# Designing a nanobody against a KTSC domain protein

The target is a KTSC domain-containing protein from Pluralibacter, and the sequence may cover just one domain of it.

Target sequence: MEIYANKKGTSGVKAYEIEQDSITVYFKNSSVYLYNASHPGSAVVAEMQKLARRGEGLNDYINQHVKADCFVLKR

Starting nanobody (VHH): QVQLVESGGGLVQAGGSLRLSCAASGSLGRIYIMGWYRQAPGKQRELVAAITSEGKIRYADSVKGRFTLSRDNAKNTVYLQMNSLKPEDTAVYYCNVWSLRDYWGQGTQVTVSS

Predicted starting complex, target first:
Amino acid sequence: MEIYANKKGTSGVKAYEIEQDSITVYFKNSSVYLYNASHPGSAVVAEMQKLARRGEGLNDYINQHVKADCFVLKR
Amino acid sequence: QVQLVESGGGLVQAGGSLRLSCAASGSLGRIYIMGWYRQAPGKQRELVAAITSEGKIRYADSVKGRFTLSRDNAKNTVYLQMNSLKPEDTAVYYCNVWSLRDYWGQGTQVTVSS
């Protein structure tokens, strides 16, 4: 599990976990979502992984381009 | 259900060192993050350094090479060794534990005079 830098200080993302073709996103409020090649697809997952490692823009990208196209692991 | 006890803040001259300590009481579960955030007046709270339950550490770019985070698993305690302190490091430092929800310490003032 990797710590999200949250460089702007305003994101609800706390942490993430990257695998070859997926990302799991941990939110500060206990929500956990899985994004993979099935939902939302490998190209979107690759962009999410890049933003997660950078530590900014991940939540905005999800809200604008991914929305609910994921698997809910914890609500 | 998690309580945090912070110590180690204070006043120090630029170039000096301080060591912060945070002990967590209660159950942390299998997945957690422990570490330190800081907030200077008029600024948002920012990550300083944190460690995952797996032992992975992240530092803010502004403190890399000067600050060292360490953990004593037996005591559920993290330490922040702050070396080569600058006036820009002046802030309230908050211990943070996240275990699917956030827990925060009361904060300790660190003041670095020029």

The target's site spans loop residues Met1 to Ala5, Lys8, Lys28 and Asn29, and strand residues Lys14, Ala15, Glu17, Tyr26, Phe27 and Ser30. Numbering is sequential along each chain, and every change is in the nanobody. All structures and binding effects here are predicted by computer, not measured in a laboratory.

## Design 1

What do T52F, E54T and R58W in CDR2 do to the starting design?

Result: Predicted binding is greatly reduced. The original residues cover the target's N-terminus: Thr52 touches Met1 and Ile3, while Glu54 and Arg58 hydrogen-bond to the backbones of Met1 and Ile3, respectively. The variant has no reliable pose, so crowding by the new rings is only a guess.

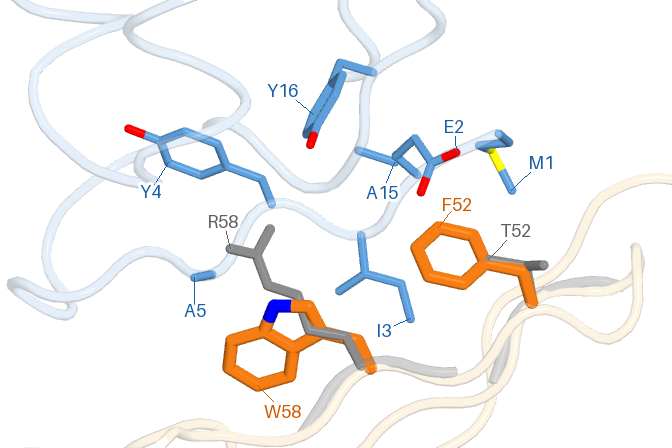
R58W and T52F laid onto the earlier pose near target Met1 to Ala5, with old side chains gray, new ones orange and target residues blue. Throughout, dashed lines are the polar contacts of just the one model drawn; the discussion ignores those that don't recur across predictions.

## Design 2

How do I31K in CDR1 and N96Q in CDR3 fare?

Result: The pair underperforms the start in silico. Lys31 keeps isoleucine's contact with target Met1 and adds a salt bridge to target Glu17, while Gln96 preserves a hydrogen bond to target Lys14. Losses elsewhere may outweigh the gain: Thr52 leaves target Met1, and Arg58 loses a hydrogen bond to the backbone of target Arg53.

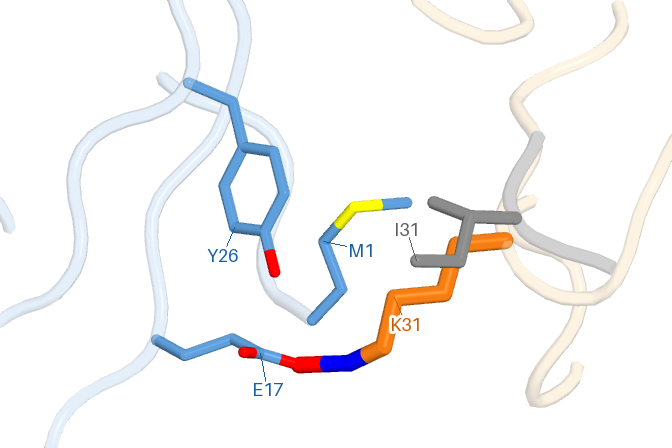
I31K beside target Met1, Glu17 and Tyr26.

## Design 3

What if N96Q comes with R58Y in CDR2?

Result: This is expected to hurt binding. Tyr58 lies against target Ile3 and Ala5, as arginine does, but gives up the hydrogen bonds to the backbones of target Ile3 and Arg53, a possible cost. Gln96 still bonds to target Lys14.

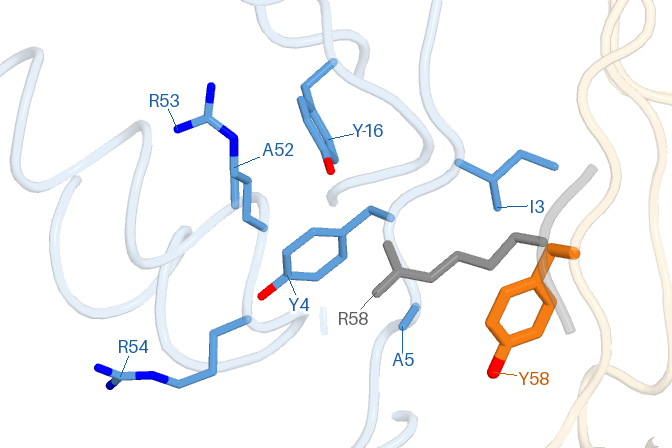
R58Y near target Ile3, Ala5 and Arg53.

## Design 4

What follows from I31V in CDR1 with S99Y and L100N in CDR3?

Result: Predicted binding is essentially unchanged, and the starting design stays. Valine keeps the contact with target Met1, and neither residue at 99 steadily engages the target. Asn100 retains the backbone pairing with target Ser30 and swaps leucine's packing against target Lys74 for a hydrogen bond, apparently an even trade.

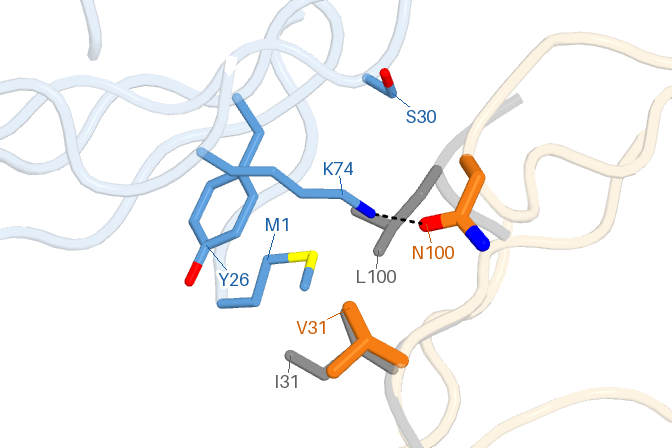
L100N and I31V with target Met1, Tyr26, Ser30 and Lys74.

## Design 5

How does I31K fare alongside L100D?

Result: Predicted binding is improved, making this the best design so far. Charged residues replace hydrophobic ones beside opposite charges. Lys31 forms a salt bridge with target Glu17, touches target Met1 and Tyr26, and hydrogen-bonds to the latter. Asp100 forms a salt bridge with target Lys74 and keeps the Ser30 backbone pairing. Charge matching is a plausible cause, though design 2 shows that Lys31 does not guarantee a gain.

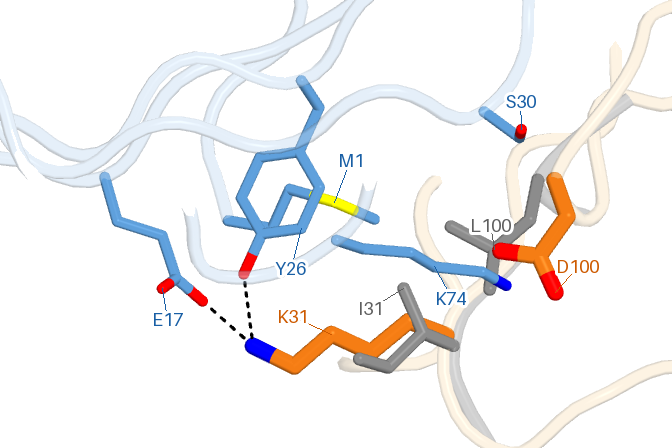
L100D and I31K with target Glu17, Tyr26, Ser30 and Lys74.

## Design 6

With Lys31 and Asp100 in place, what do Y32F, E54D and N96Y do, one in each CDR?

Result: They are expected to hurt binding. Position 32 still only grazes target Met1, Asp54 keeps its bond to that residue's backbone, and Tyr96 bonds to target Lys14. However, hydrogen bonds vanish from Tyr37 to target Lys14, Lys31 to target Tyr26, and Asp100 to target Ser30. The bulkier residue at 96 may disturb its surroundings.

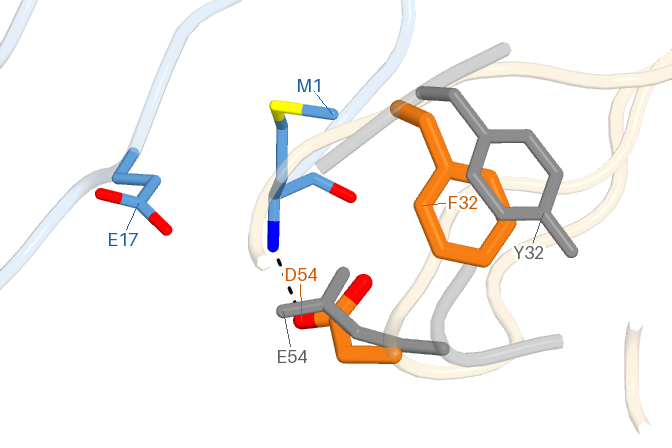
E54D and Y32F near target Met1 and Glu17.

## Design 7

What happens with R30S and K31I in CDR1, plus R58Y?

Result: The variant underperforms design 5 in silico. Position 30 has no stable contact either way. Ile31 gives up target Glu17 and Tyr26 and only brushes Met1. Tyr58 still touches target Ile3 but loses its backbone bond and the Ala5 contact. New hydrogen bonds elsewhere, including framework Gln44 to the backbone of target Lys8, apparently cannot compensate.

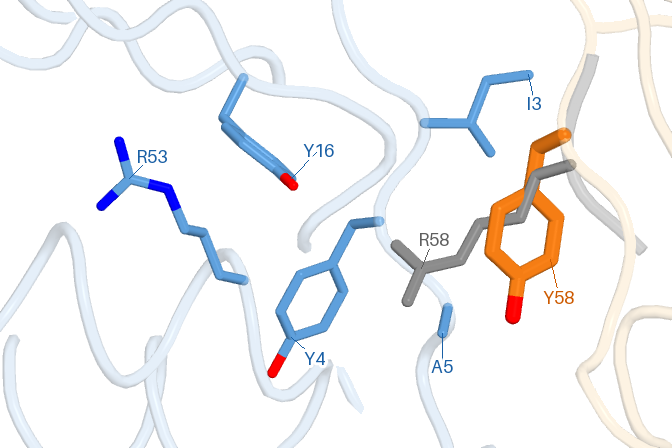
R58Y near target Ile3, Ala5 and Tyr16.

## Design 8

How are T52N in CDR2 and N96W in CDR3 received?

Result: Predicted binding falls sharply, and no dependable pose emerges. Asparagine lacks threonine's methyl group for meeting target Met1 and Ile3, and tryptophan is far bulkier than the amide that bonds to target Lys14. Either could be responsible.

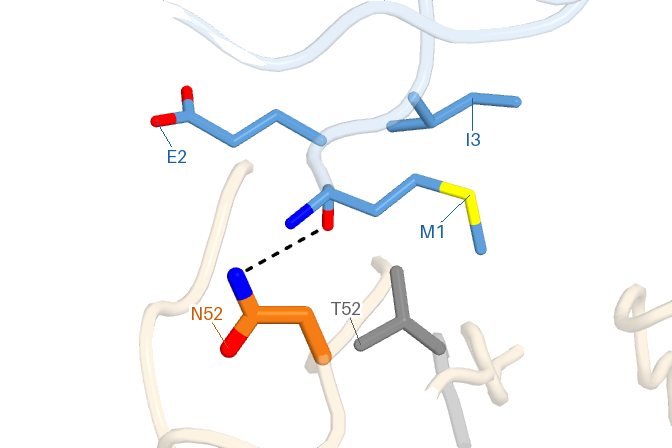
T52N beside target Met1, Glu2 and Ile3.

## Design 9

What about Y32N in CDR1 with I51V and S53D in CDR2?

Result: Predicted binding holds about level, so design 5 stays. Before and after, positions 32 and 53 only skim target Met1, and position 51 skims target Ile3. Such marginal positions seem to tolerate these changes.

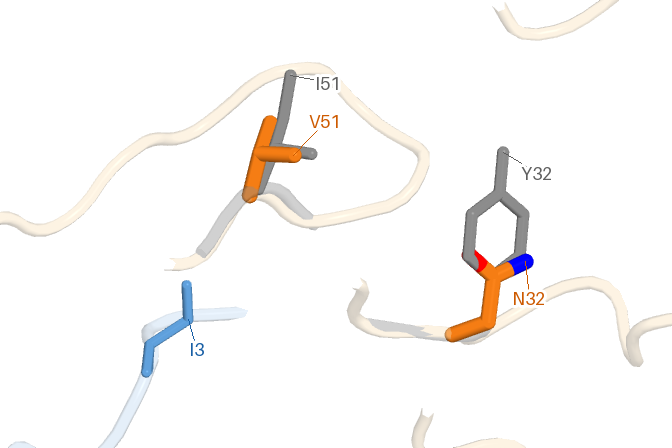
Y32N and I51V with target Ile3.

## Design 10

What do Y32W in CDR1 and N96Q and D102E in CDR3 bring?

Result: This design outperforms design 5 in silico and becomes the best design so far. Trp32 remains peripheral, and Gln96 keeps the hydrogen bond to target Lys14. The longer Glu102 holds the Lys14 salt bridge and also touches target Lys28, while Trp98 gains a bond to the backbone of target Phe27. The gain comes despite losing the Asp100 salt bridge to target Lys74 and the Lys31 hydrogen bond to target Tyr26.

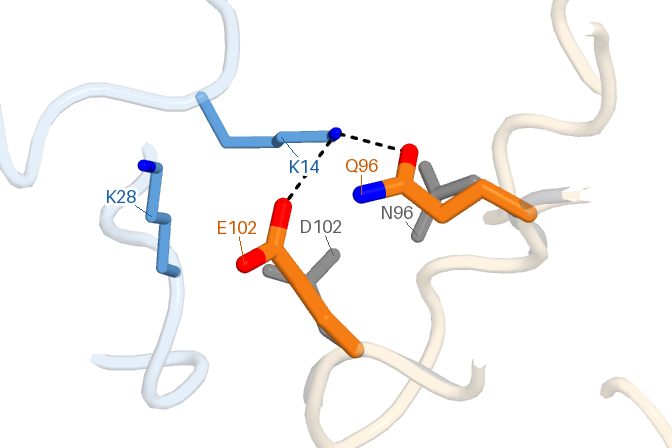
D102E and N96Q with target Lys14 and Lys28.

## Design 11

Building on design 10, how do K31Y in CDR1 and I51Y in CDR2 perform?

Result: They are expected to hurt binding severely. Tyr31 touches target Met1 but loses the Glu17 salt bridge and Tyr26 contact, while position 51 still hardly meets target Ile3. Losing the positive charge may matter, as may fitting a ring at 51.

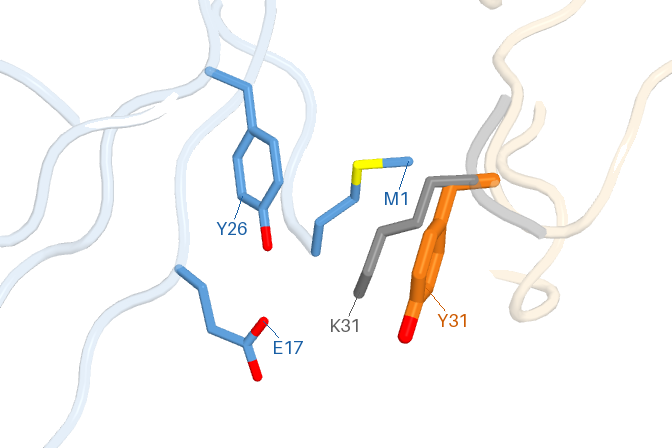
K31Y near target Met1, Glu17 and Tyr26.

## Design 12

What is the effect of K31R with A50I in CDR2?

Result: Predicted binding is much reduced. Arg31 keeps the salt bridge to target Glu17 and hydrogen-bonds to target Tyr26, though it leaves Met1. Ile50 presses on target Ile3, which alanine only grazes, and Arg58 loses its bond to that residue's backbone. Crowding at 50 is plausible, but arginine at 31 is not cleared.

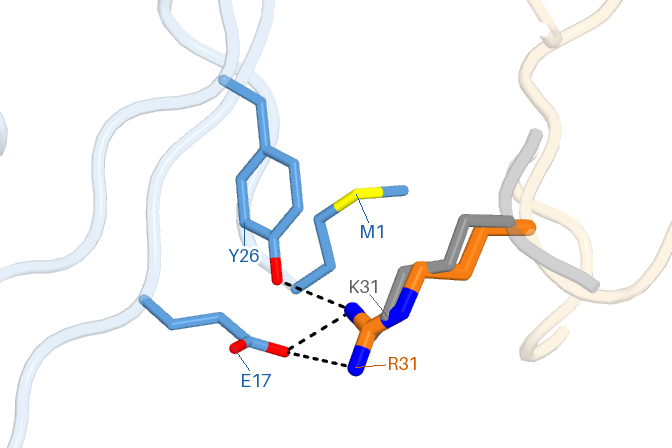
K31R near target Met1, Glu17 and Tyr26.

## Design 13

What if Q96N and E102D restore the original CDR3 residues at those positions?

Result: The variant underperforms in silico. Both shorter residues still engage target Lys14, and Asp102 touches target Lys28, so the contacts do not explain the drop. Because Trp32 is retained, the comparison supports Gln96 and Glu102 as a pair, without separating them.

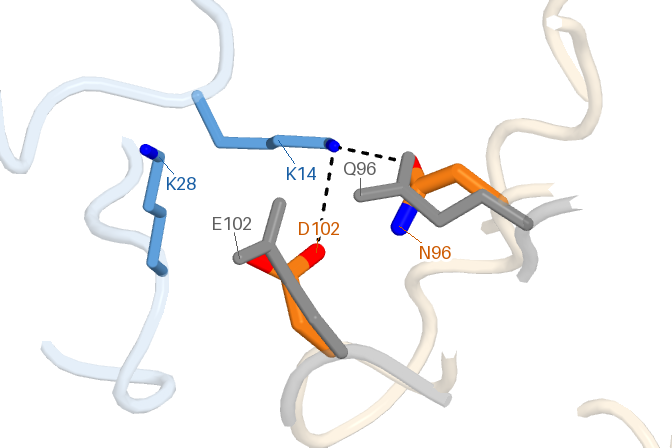
E102D and Q96N with target Lys14 and Lys28.

## Design 14

How does I33Y in CDR1 combine with E54D?

Result: Predicted binding is reduced. Tyr33 adds a hydrogen bond to target Lys14, but framework Tyr37 loses its own. Asp54 keeps its backbone bond to target Met1 and avoids the like charge of target Glu17, yet neither new side chain nestles against Met1 as before. That lost hydrophobic cover may be the cost.

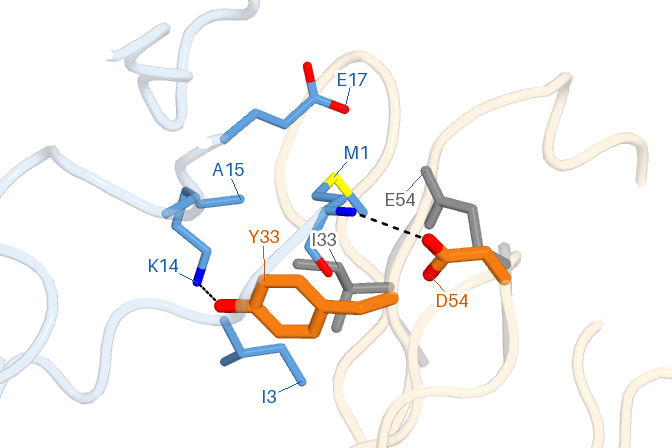
I33Y and E54D near target Met1, Ile3, Lys14 and Glu17.

## Design 15

What do K56V and R58W in CDR2 do together with E102D?

Result: They are expected to hurt binding badly, and the pose becomes uncertain. Valine cannot reproduce the salt bridge from Lys56 to target Glu2, and tryptophan may fit poorly where Arg58 meets target Ile3 and Ala5. Asp102 also shortens the side chain facing target Lys14 and Lys28.

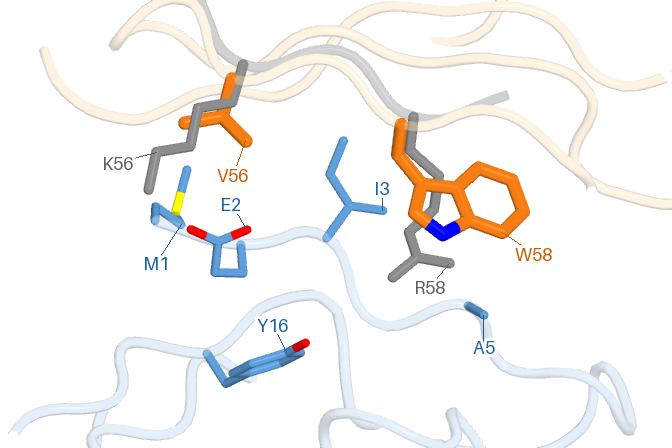
R58W and K56V near target Glu2, Ile3 and Ala5.

## Design 16

How do the aromatic changes W32Y in CDR1 and W98F in CDR3 fare?

Result: The pair underperforms in silico by a wide margin. Position 32 stays marginal. Phe98 still touches target Lys14, Tyr26 and Lys28, but loses Met1 and the hydrogen bonds to the Phe27 and Lys28 backbones. Phenylalanine is smaller than tryptophan and lacks its ring NH, making 98 the likelier cause.

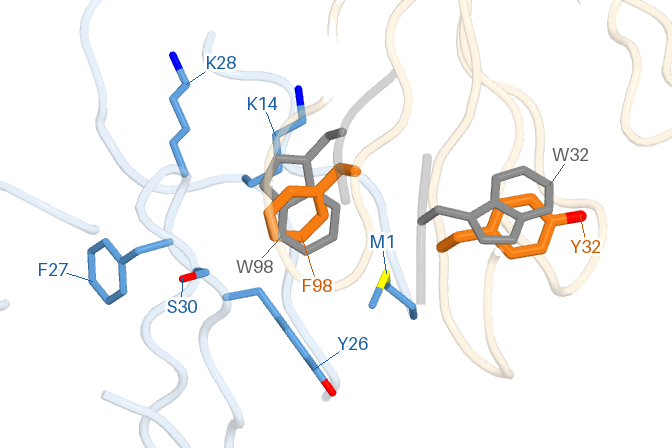
W98F and W32Y with target Met1, Lys14 and Tyr26 to Lys28.

## Design 17

What happens when A50G and R58Y in CDR2 join S99Y in CDR3?

Result: Predicted binding is improved, and this replaces design 10 as the best design so far. Gly50 only grazes target Ile3, and Tyr99 only grazes target Ser30, like their predecessors. Tyr58 covers target Ile3 and Ala5 without arginine's backbone bond, and Glu102 gains a salt bridge to target Lys28. Since R58Y also appears in the underperforming designs 3 and 7, context probably matters; glycine may make room for the ring.

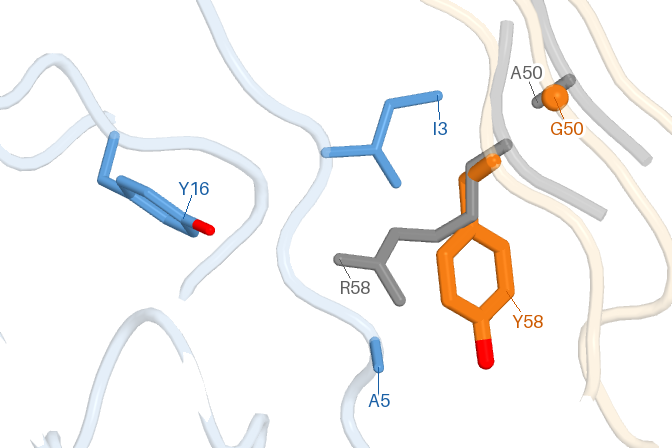
R58Y and A50G with target Ile3, Ala5 and Tyr16.

## Design 18

Starting from design 17, what do E54V and K56H in CDR2 and W98L in CDR3 do?

Result: Predicted binding drops steeply, with no trustworthy pose. Valine's side chain cannot hydrogen-bond to target Met1, mostly neutral histidine is a poor partner for target Glu2, and leucine lacks the broad ring that spans target Met1, Lys14, Tyr26 and Lys28. Any of these could contribute.

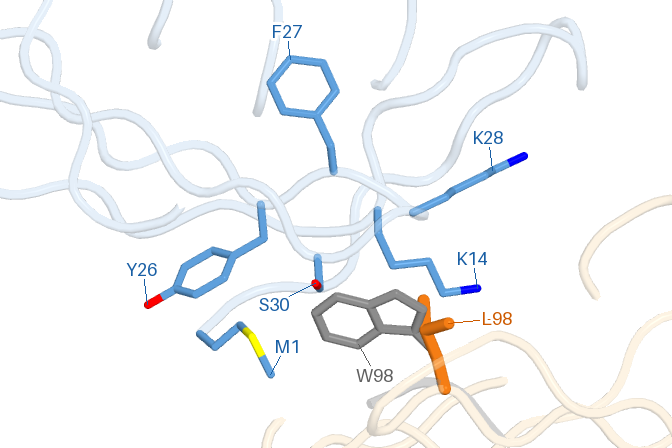
W98L laid onto the earlier pose near target Met1, Lys14, Tyr26 and Lys28.

## Design 19

What is the effect of G50Y and Y58M in CDR2?

Result: The changes are expected to hurt binding considerably. Tyr50 touches target Ile3 and bonds to its backbone, but Met58 lets go of Ile3 and Ala5. Lys31, Ile33 and Thr52 also lose contacts with target Tyr26, Lys14 and Met1, respectively. As in design 12, bulk at 50 may unsettle the interface.

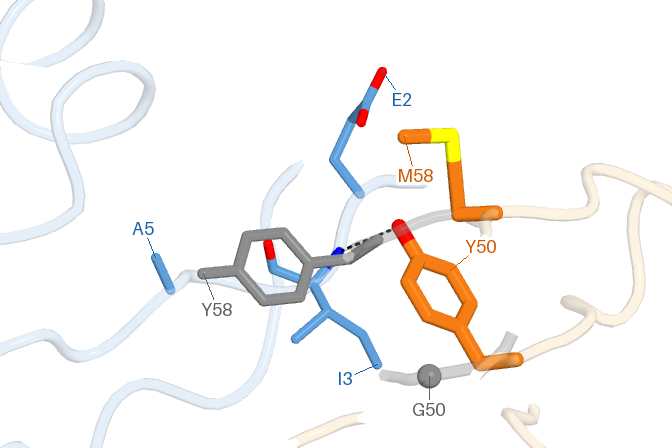
G50Y and Y58M near target Glu2, Ile3 and Ala5.

## The resulting nanobody

Design 17 is the overall best, carrying I31K, Y32W, A50G, R58Y, N96Q, S99Y, L100D and D102E. It far outperforms the start in silico, and its interface is predicted with confidence.

Final sequence: QVQLVESGGGLVQAGGSLRLSCAASGSLGRKWIMGWYRQAPGKQRELVAGITSEGKIYYADSVKGRFTLSRDNAKNTVYLQMNSLKPEDTAVYYCQVWYDREYWGQGTQVTVSS

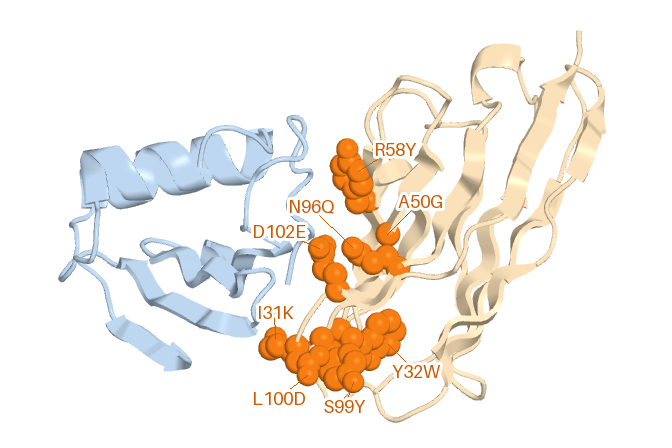
The final complex, with the target pale blue, the binder pale orange and the changed side chains as orange spheres.

## What this target wants

The predictions favor close cover of the target's hydrophobic Met1, Ile3 and Ala5, supplied by binder Ile33, Thr52 and Tyr58, with a small residue at 50 and Glu54 bonding to the Met1 backbone. They favor tryptophan at 98, which spans target Met1, Lys14, Tyr26 and Lys28 and bonds to the target's backbone.

Around this core, they favor matched charges: binder Lys31 for target Glu17, Lys56 for target Glu2, and Glu102 for target Lys14 and Lys28. Binder Tyr37 and Gln96 add hydrogen bonds to that same Lys14. Positions 32 and 99 are peripheral, and Asp100 is not among the final interface's main contacts.

The predictions disfavor designs with bulk at 50, aromatic rings at 52 or 96, tryptophan at 58, a smaller residue at 98, or loss of the lysine at 31 or 56. Because every design combines changes, these preferences are inferences, and a new salt bridge or hydrogen bond is best judged by what happens to the rest of the interface.